Reshaping a minibinder against a bacterial DUF4202 protein

The target is a bacterial DUF4202 domain-containing protein: MAKNRFEKTIASFDAINAEDPHKEVIDGKEVPKELVYGHRMTGMLLDFEPEASETLRLAARCQHIKRWEIPREDYPMDRKGYLLWRTKLKKFHGELAGKLMKEHGYDDDDIQKVDDLLNKRRLKTDPETQALEDVVCLVFLKYYFDDFIAKHRDEEGKLVDIVQKTWRKMSEKGHQAALAMSHSDEALGIVQKALA

The starting design is an 81-residue minibinder: GWGIEEDMFADAQGEGEDLLNELFDLLYDSIEQGKTPKEATEAARKLVYANGVKDFKEFFEIFLEASKINDKETYKSYMLN

Here is the predicted structure of the unmutated complex.
Amino acid sequence: MAKNRFEKTIASFDAINAEDPHKEVIDGKEVPKELVYGHRMTGMLLDFEPEASETLRLAARCQHIKRWEIPREDYPMDRKGYLLWRTKLKKFHGELAGKLMKEHGYDDDDIQKVDDLLNKRRLKTDPETQALEDVVCLVFLKYYFDDFIAKHRDEEGKLVDIVQKTWRKMSEKGHQAALAMSHSDEALGIVQKALA
Amino acid sequence: GWGIEEDMFADAQGEGEDLLNELFDLLYDSIEQGKTPKEATEAARKLVYANGVKDFKEFFEIFLEASKINDKETYKSYMLN
Repeated sequence: MAKNRFEKTIASFDAINAEDPHKEVIDGKEVPKELVYGHRMTGMLLDFEPEASETLRLAARCQHIKRWEIPREDYPMDRKGYLLWRTKLKKFHGELAGKLMKEHGYDDDDIQKVDDLLNKRRLKTDPETQALEDVVCLVFLKYYFDDFIAKHRDEEGKLVDIVQKTWRKMSEKGHQAALAMSHSDEALGIVQKALA
Repeated sequence: GWGIEEDMFADAQGEGEDLLNELFDLLYDSIEQGKTPKEATEAARKLVYANGVKDFKEFFEIFLEASKINDKETYKSYMLN
């Protein structure tokens, strides 16, 4: 048997994200950004939660599925537009993931669990929803923060504030994982200021 | 400037987004429990104010626009109280 339903579903997520027109350069090769993001989320989740459930592993891989389909610029550049855009994205990711899961034989309960995770349902009381939030924050800190620093180096107050806000979203387990990972010297300096 | 990194950062900074997610939880629980739109709106008002948001009407209208509920005008009528 070449693939089970989980592997087939993951392959479907990856096939969509392989079409991302936005690229990231890794080891001299251009790769689709959302495909890379899905791989980074899976890797971080398994490091963070080695016993992660099947539905949590599905949610991590597809958390950004086809994100470029709903661009930020289609919404007003203010707080209302941002919140509407974020809500539309989460609904879209859950709906697309659910469609693909159904095509590969997942039942409505599994589809609902993934939809709930992607829409951050019951974040304060569901440990899996919190774990996914932790993984999002850890992926940002590990893979995306250095580039953000480079773009905003003259805005140190913003960089410190952003780390403080990110930290407040994380569980204590998430905090320990963030402190245990490697940071660039510049990122570490900002993190230390944010936590002082 | 708006790459995937910026989207990730904005996601991490979405304090208003967390409150929207809590409002969705509250709405779904209210409907499941058979609560009226008035009861649900009063609970939403308490939740929003407890999170330090001073303009309930503005924030609740954003929530209603983001939702797919059929009775938006009824909920809007109770947010003025």

Every structure and binding change here is computed, with nothing measured in a lab.

The binder's first helix sets M8, F9 and A10 against target F140, F148 and Y82. Its second helix offers acidic side chains to target R86, K90, R121, R122 and K124, while its fourth lies along the target helix running from R79 through K91. Each trial makes one swap in the working design, the best binder so far.

Problem: Binder A66, in helix 4, rests on target T87 and makes a backbone hydrogen bond to K91. Does A66L compromise predicted binding relative to the starting design?

Solution: Yes, severely. The leucine reaches target L83, L84 and T87, but the binder shifts, and its F24, D25 and Y28 lose contacts. There is probably too little room for a larger side chain. Alanine stays.

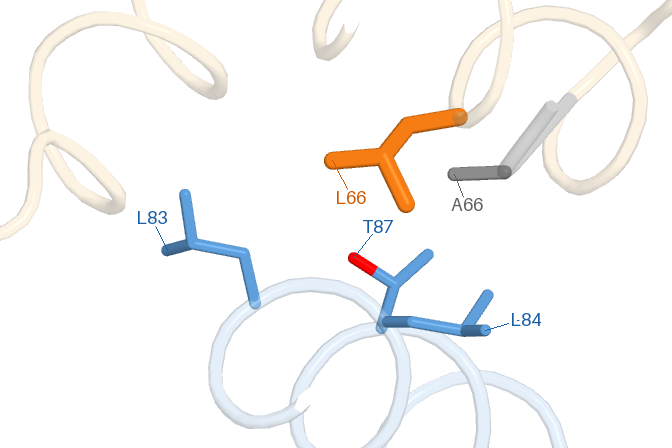
A66L beside target L83, L84 and T87, with the old side chain gray, the new one orange and target residues blue. Each close-up shows one of several predicted models, with close polar atoms joined by dashes; the discussion ignores those that don't recur across predictions.

Problem: Binder I62, also in helix 4, leans on target K80 and L83. Is the I62E variant expected to keep, gain or lose binding?

Solution: It is likely to lose a great deal. In a shifted pose, the glutamate touches target L84 instead, and salt bridges to target K124 and K169 disappear. A charge seems a poor substitute for isoleucine's nonpolar fit, and the swap is dropped.

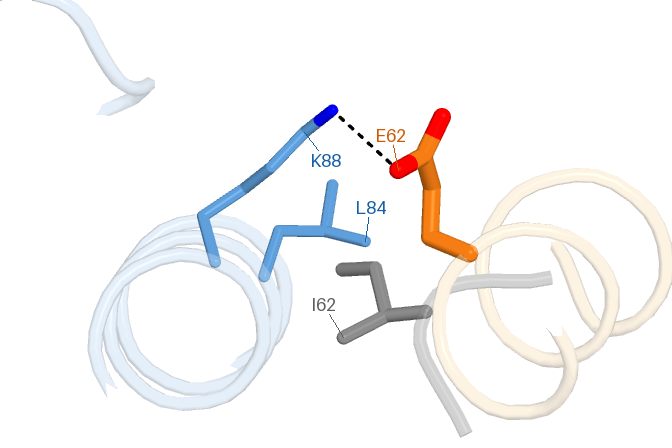
I62E near target L84 and K88, with the old binder overlaid on the new pose.

Problem: Binder M8, in helix 1, touches target F140. Is the M8F variant predicted to be a poorer binder than the working design?

Solution: No, a better one, and M8F is carried forward. The ring keeps target F140 and adds V136, C137 and T166, probably filling this largely nonpolar site more fully. The pose also moves, bringing binder W2 against target R67, R72 and Y82, which may contribute.

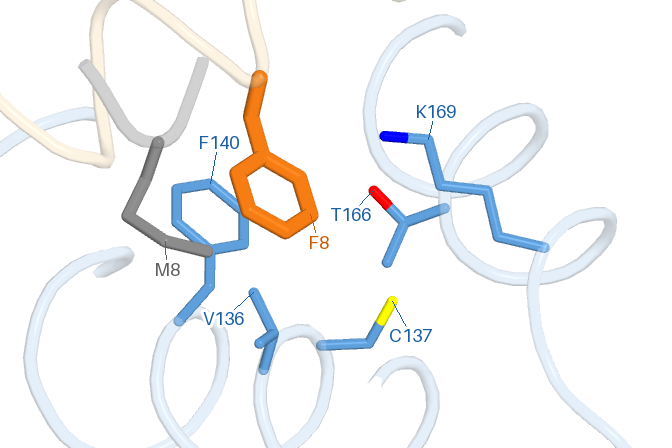
M8F among target V136, C137, F140 and T166, with the old binder overlaid on the new pose.

Problem: Binder A10, in helix 1, sits against target Y82. Suppose someone claims that A10I would impair recognition of the target. True?

Solution: True, recognition is predicted to suffer. Isoleucine still touches only target Y82, while binder W2 loses its hold on that tyrosine and on target R67. The branched side chain may crowd out the tryptophan. Alanine is retained.

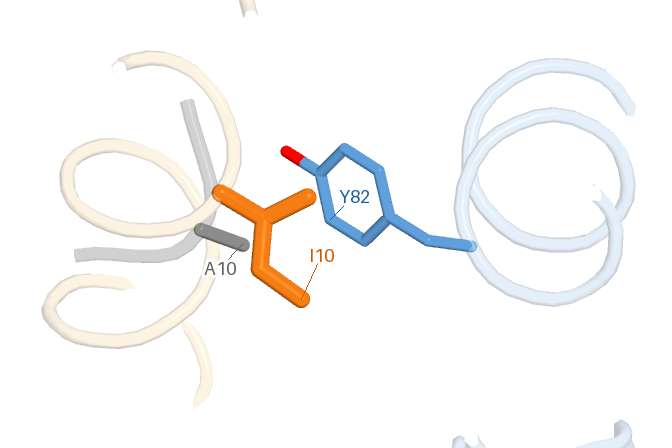
A10I next to target Y82.

Problem: Back in helix 4, binder I62 now contacts target K80, L83 and L84. Is this binder improved by I62W?

Solution: It appears not; modelled binding is far worse. Tryptophan keeps target L83 and L84 but loses K80, and binder W2, D7 and E15 give up contacts elsewhere. Since both glutamate and a bulky ring fare badly, this spot probably selects for shape as well as nonpolar character. Isoleucine stays.

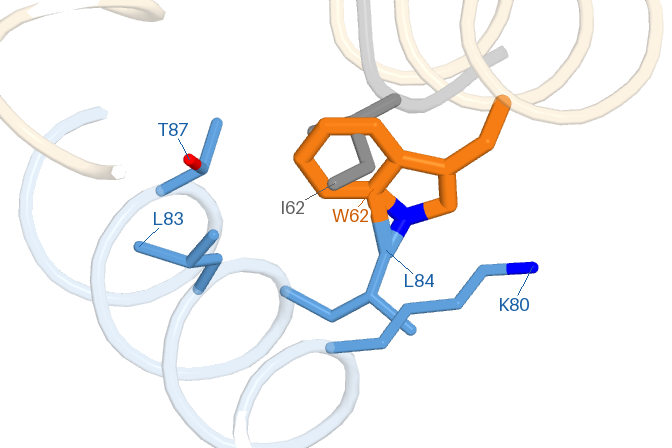
I62W alongside target K80, L83, L84 and T87.

Problem: Binder E17, in helix 2, forms salt bridges with target R86, K90 and K120. Does E17W compromise binding relative to the working design?

Solution: No, it is a predicted improvement, and W17 joins F8 in the working design. The tryptophan lies against target L83, R86, T87 and K90, while binder D7 picks up a salt bridge to target R86. Arginine and lysine have long hydrocarbon stems, so even this basic patch plausibly makes a good bed for a ring.

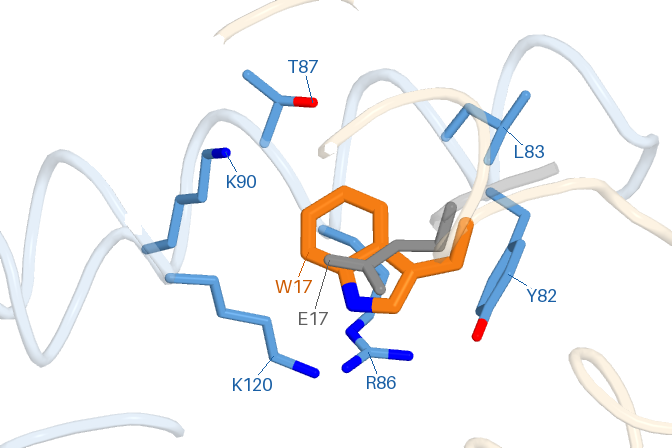
E17W with target L83, R86, T87, K90 and K120.

Problem: Binder V53 sits in a loop and only grazes target R79. Should we expect V53A to keep, gain or lose binding?

Solution: It is likely to lose binding, so valine remains. Alanine has no consistent contact with the target, and binder E65 loses its salt bridge to target K80, though binder E58 gains one to target R79. These mixed changes do not explain the decline.

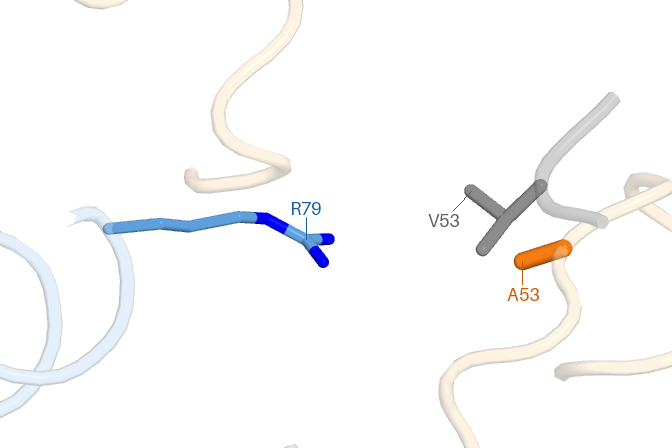
V53A near target R79.

Problem: Binder F24, in helix 2, covers target T87 and K90. Is the F24Q variant a poorer binder in the model?

Solution: Yes, it is poorer, and is set aside. Glutamine forms hydrogen bonds to target K90 and the backbone of N119, and touches R121. Such bonds compete with water, and they probably fail to repay the loss of the ring's packing.

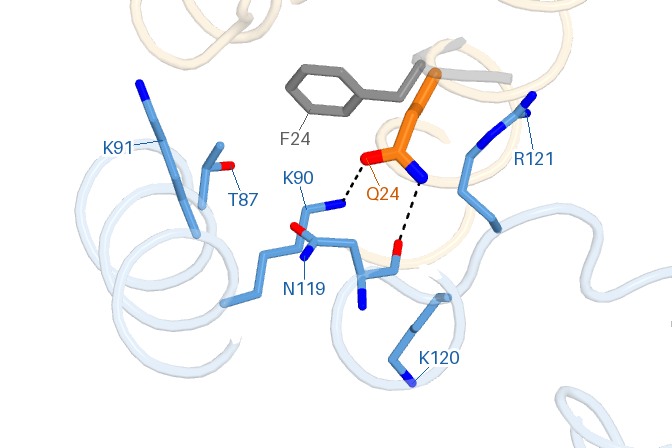
F24Q among target T87, K90, N119 and R121.

Problem: Binder G16, in the loop before helix 2, brushes target L83. The claim this time is that G16N would impair recognition. True?

Solution: Not true; predicted recognition stays about steady. Asparagine makes only glancing contact with target R79 and L83, apparently too little to matter. The working design keeps its glycine.

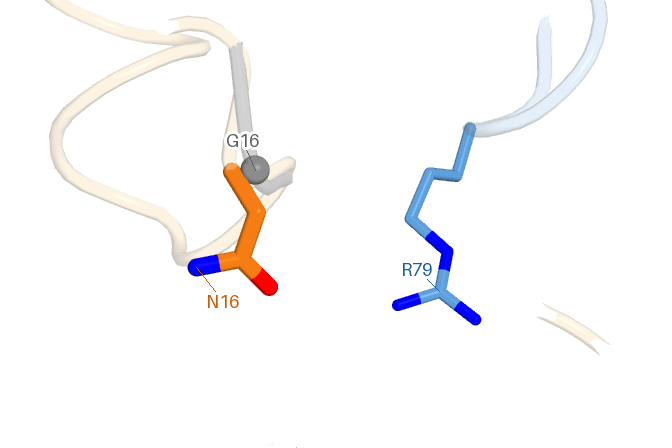
G16N beside target R79.

Problem: Binder N21, in helix 2, hydrogen bonds to target K90 and rests against K120. Does N21E improve this binder?

Solution: It appears not; computed binding worsens, and asparagine stays. Glutamate makes salt bridges with both lysines, but binder F24 loses contact with target K90. Stripping water from a charge and disturbing the neighbouring ring may cost more than the bridges return.

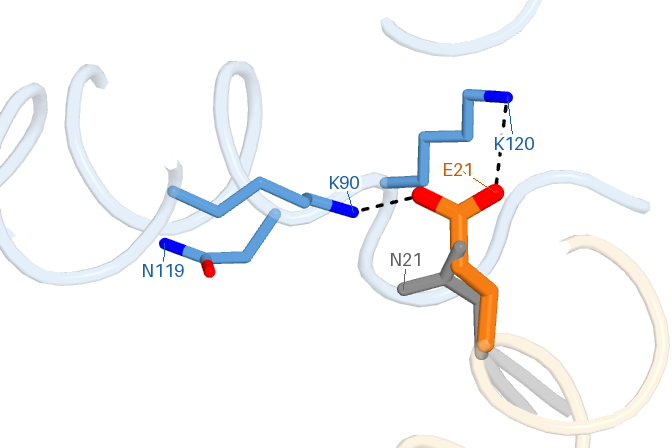
N21E with target K90, N119 and K120.

Problem: Binder F9, in helix 1, meets target F148, K158 and I162. Does F9I compromise predicted binding?

Solution: No, it roughly matches the working design, which stays unchanged. Isoleucine holds target F148 and K158 while letting go of I162. A smaller hydrophobic side chain seems sufficient here.

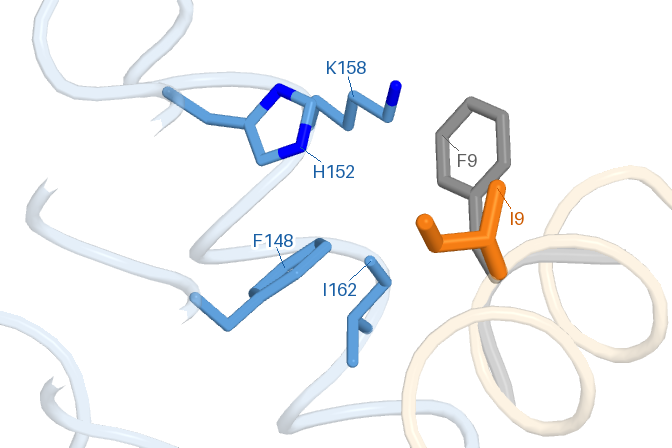
F9I against target F148, K158 and I162.

Problem: Binder I4, early in helix 1, nestles among target Y37, F140 and Y144. Is I4M expected to keep, gain or lose binding?

Solution: It is likely to keep it. Methionine reaches the same aromatic residues, suggesting that either nonpolar chain suits the site. With no clear gain, isoleucine remains.

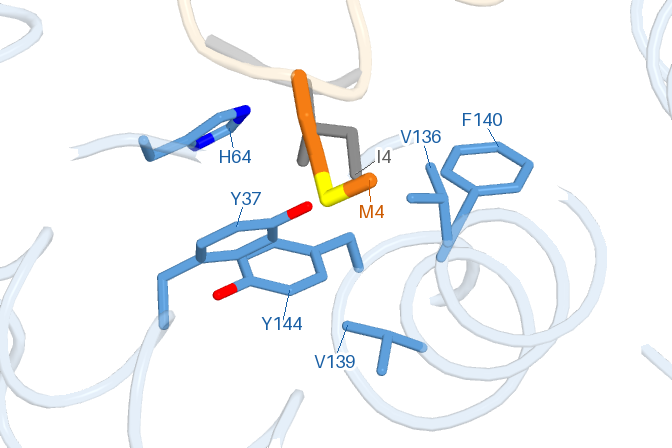
I4M among target Y37, F140 and Y144.

Problem: Binder W17 spans target L83, R86, T87 and K90 from helix 2. Is the W17Y variant a poorer binder than the working design?

Solution: No, it is predicted to be about equivalent. Tyrosine covers only target L83 and R86, so a ring over those residues may supply most of the advantage over glutamate. Tryptophan keeps its place.

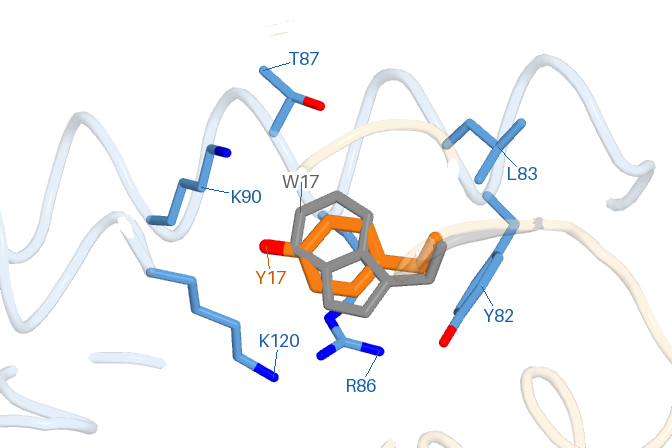
W17Y beside target L83, R86, T87 and K90.

Problem: Binder Y28, further along helix 2, lies against target R121. Is it true that Y28K would impair recognition?

Solution: Not true; modelled recognition holds roughly steady. Lysine still touches target R121, despite bringing like charges together. Water may soften the repulsion, or a new salt bridge from binder E6 to target K151 may offset it. The swap is not adopted.

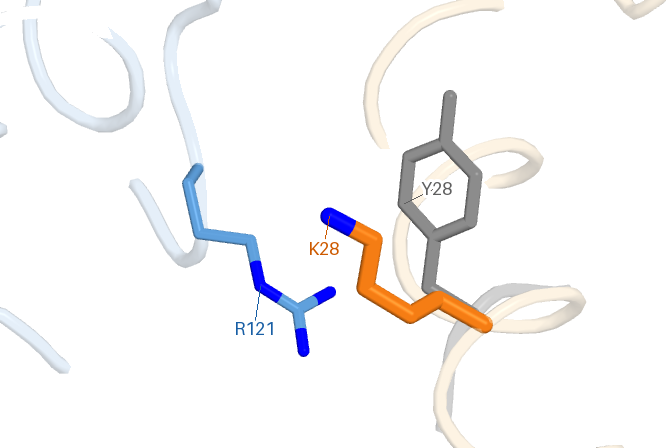
Y28K next to target R121.

Problem: Binder E15, in the loop after helix 1, touches target R79 and Y82 and makes a backbone hydrogen bond to that arginine. Is this binder improved by E15M?

Solution: It appears so in the prediction, and M15 enters the working design. Methionine touches the same residues without the hydrogen bond, and may suit the tyrosine ring and arginine stem better than a charge does. Elsewhere, binder W2, E5 and I69 gain contacts while helix 2 loses contacts with target R121, so the cause may not be purely local.

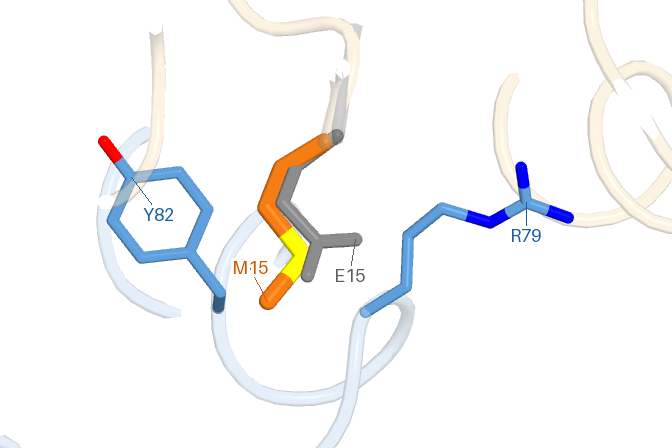
E15M with target R79 and Y82.

Problem: Binder D29, in helix 2, forms a salt bridge with target R122. Does D29E compromise binding relative to the working design?

Solution: No, computed binding is about the same. The longer glutamate finds no lasting partner on the target, which suggests that the original bridge contributes little. Aspartate stays.

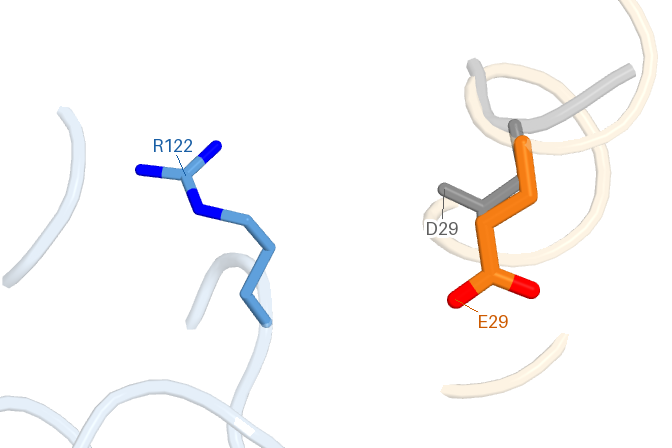
D29E near target R122.

Problem: Binder L20, in helix 2, presses on target L83. Would the L20N variant be expected to keep, gain or lose binding?

Solution: It is likely to lose binding by a wide margin, so leucine is retained. Asparagine only skims target L83 and T87, and binder F24 comes away from target T87 and K90. Leucine probably anchors a nonpolar cluster that a polar side chain cannot hold together.

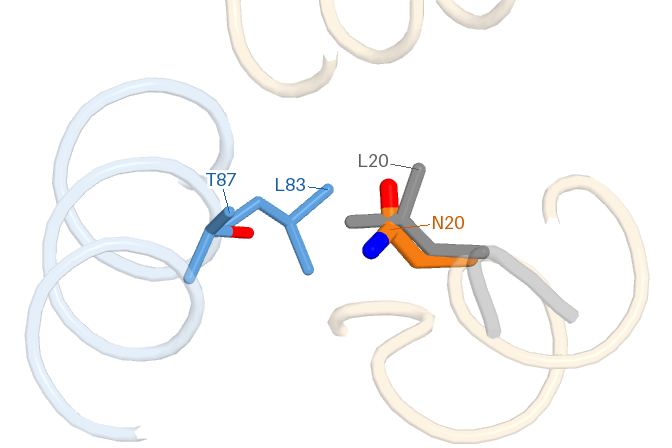
L20N beside target L83 and T87.

The best design overall carries M8F, E17W and E15M. It is predicted to bind far better than the start, with a confidently modelled interface.

Its sequence is: GWGIEEDFFADAQGMGWDLLNELFDLLYDSIEQGKTPKEATEAARKLVYANGVKDFKEFFEIFLEASKINDKETYKSYMLN

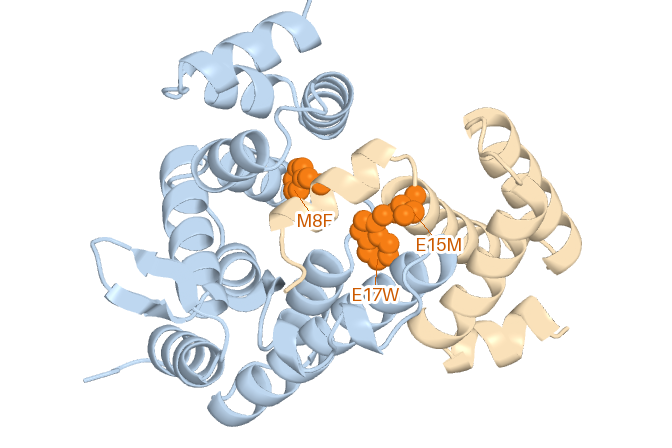
The final complex, with the target pale blue, the binder pale orange and the side chains changed from the start as orange spheres.

For this target, the predictions favor well-fitted nonpolar side chains, even where the surface is rich in positive charge. They favor phenylalanine at binder position 8, against target V136, C137 and F140; tryptophan or tyrosine at 17, over target L83 and R86; and methionine at 15, beside target R79 and Y82. They also favor keeping binder L20, F24 and I62 along the target helix bearing L83 and T87, together with asparagine at 21 and valine at 53.

Binder positions 4 and 9 accept the other hydrophobic residues tried, and 16, 28 and 29 tolerate their swaps too. The changes to avoid, by these predictions, are extra bulk at 10, 62 and 66, polar replacements at 20, 24 and 62, and a negative charge at 21, however inviting the nearby target lysines look.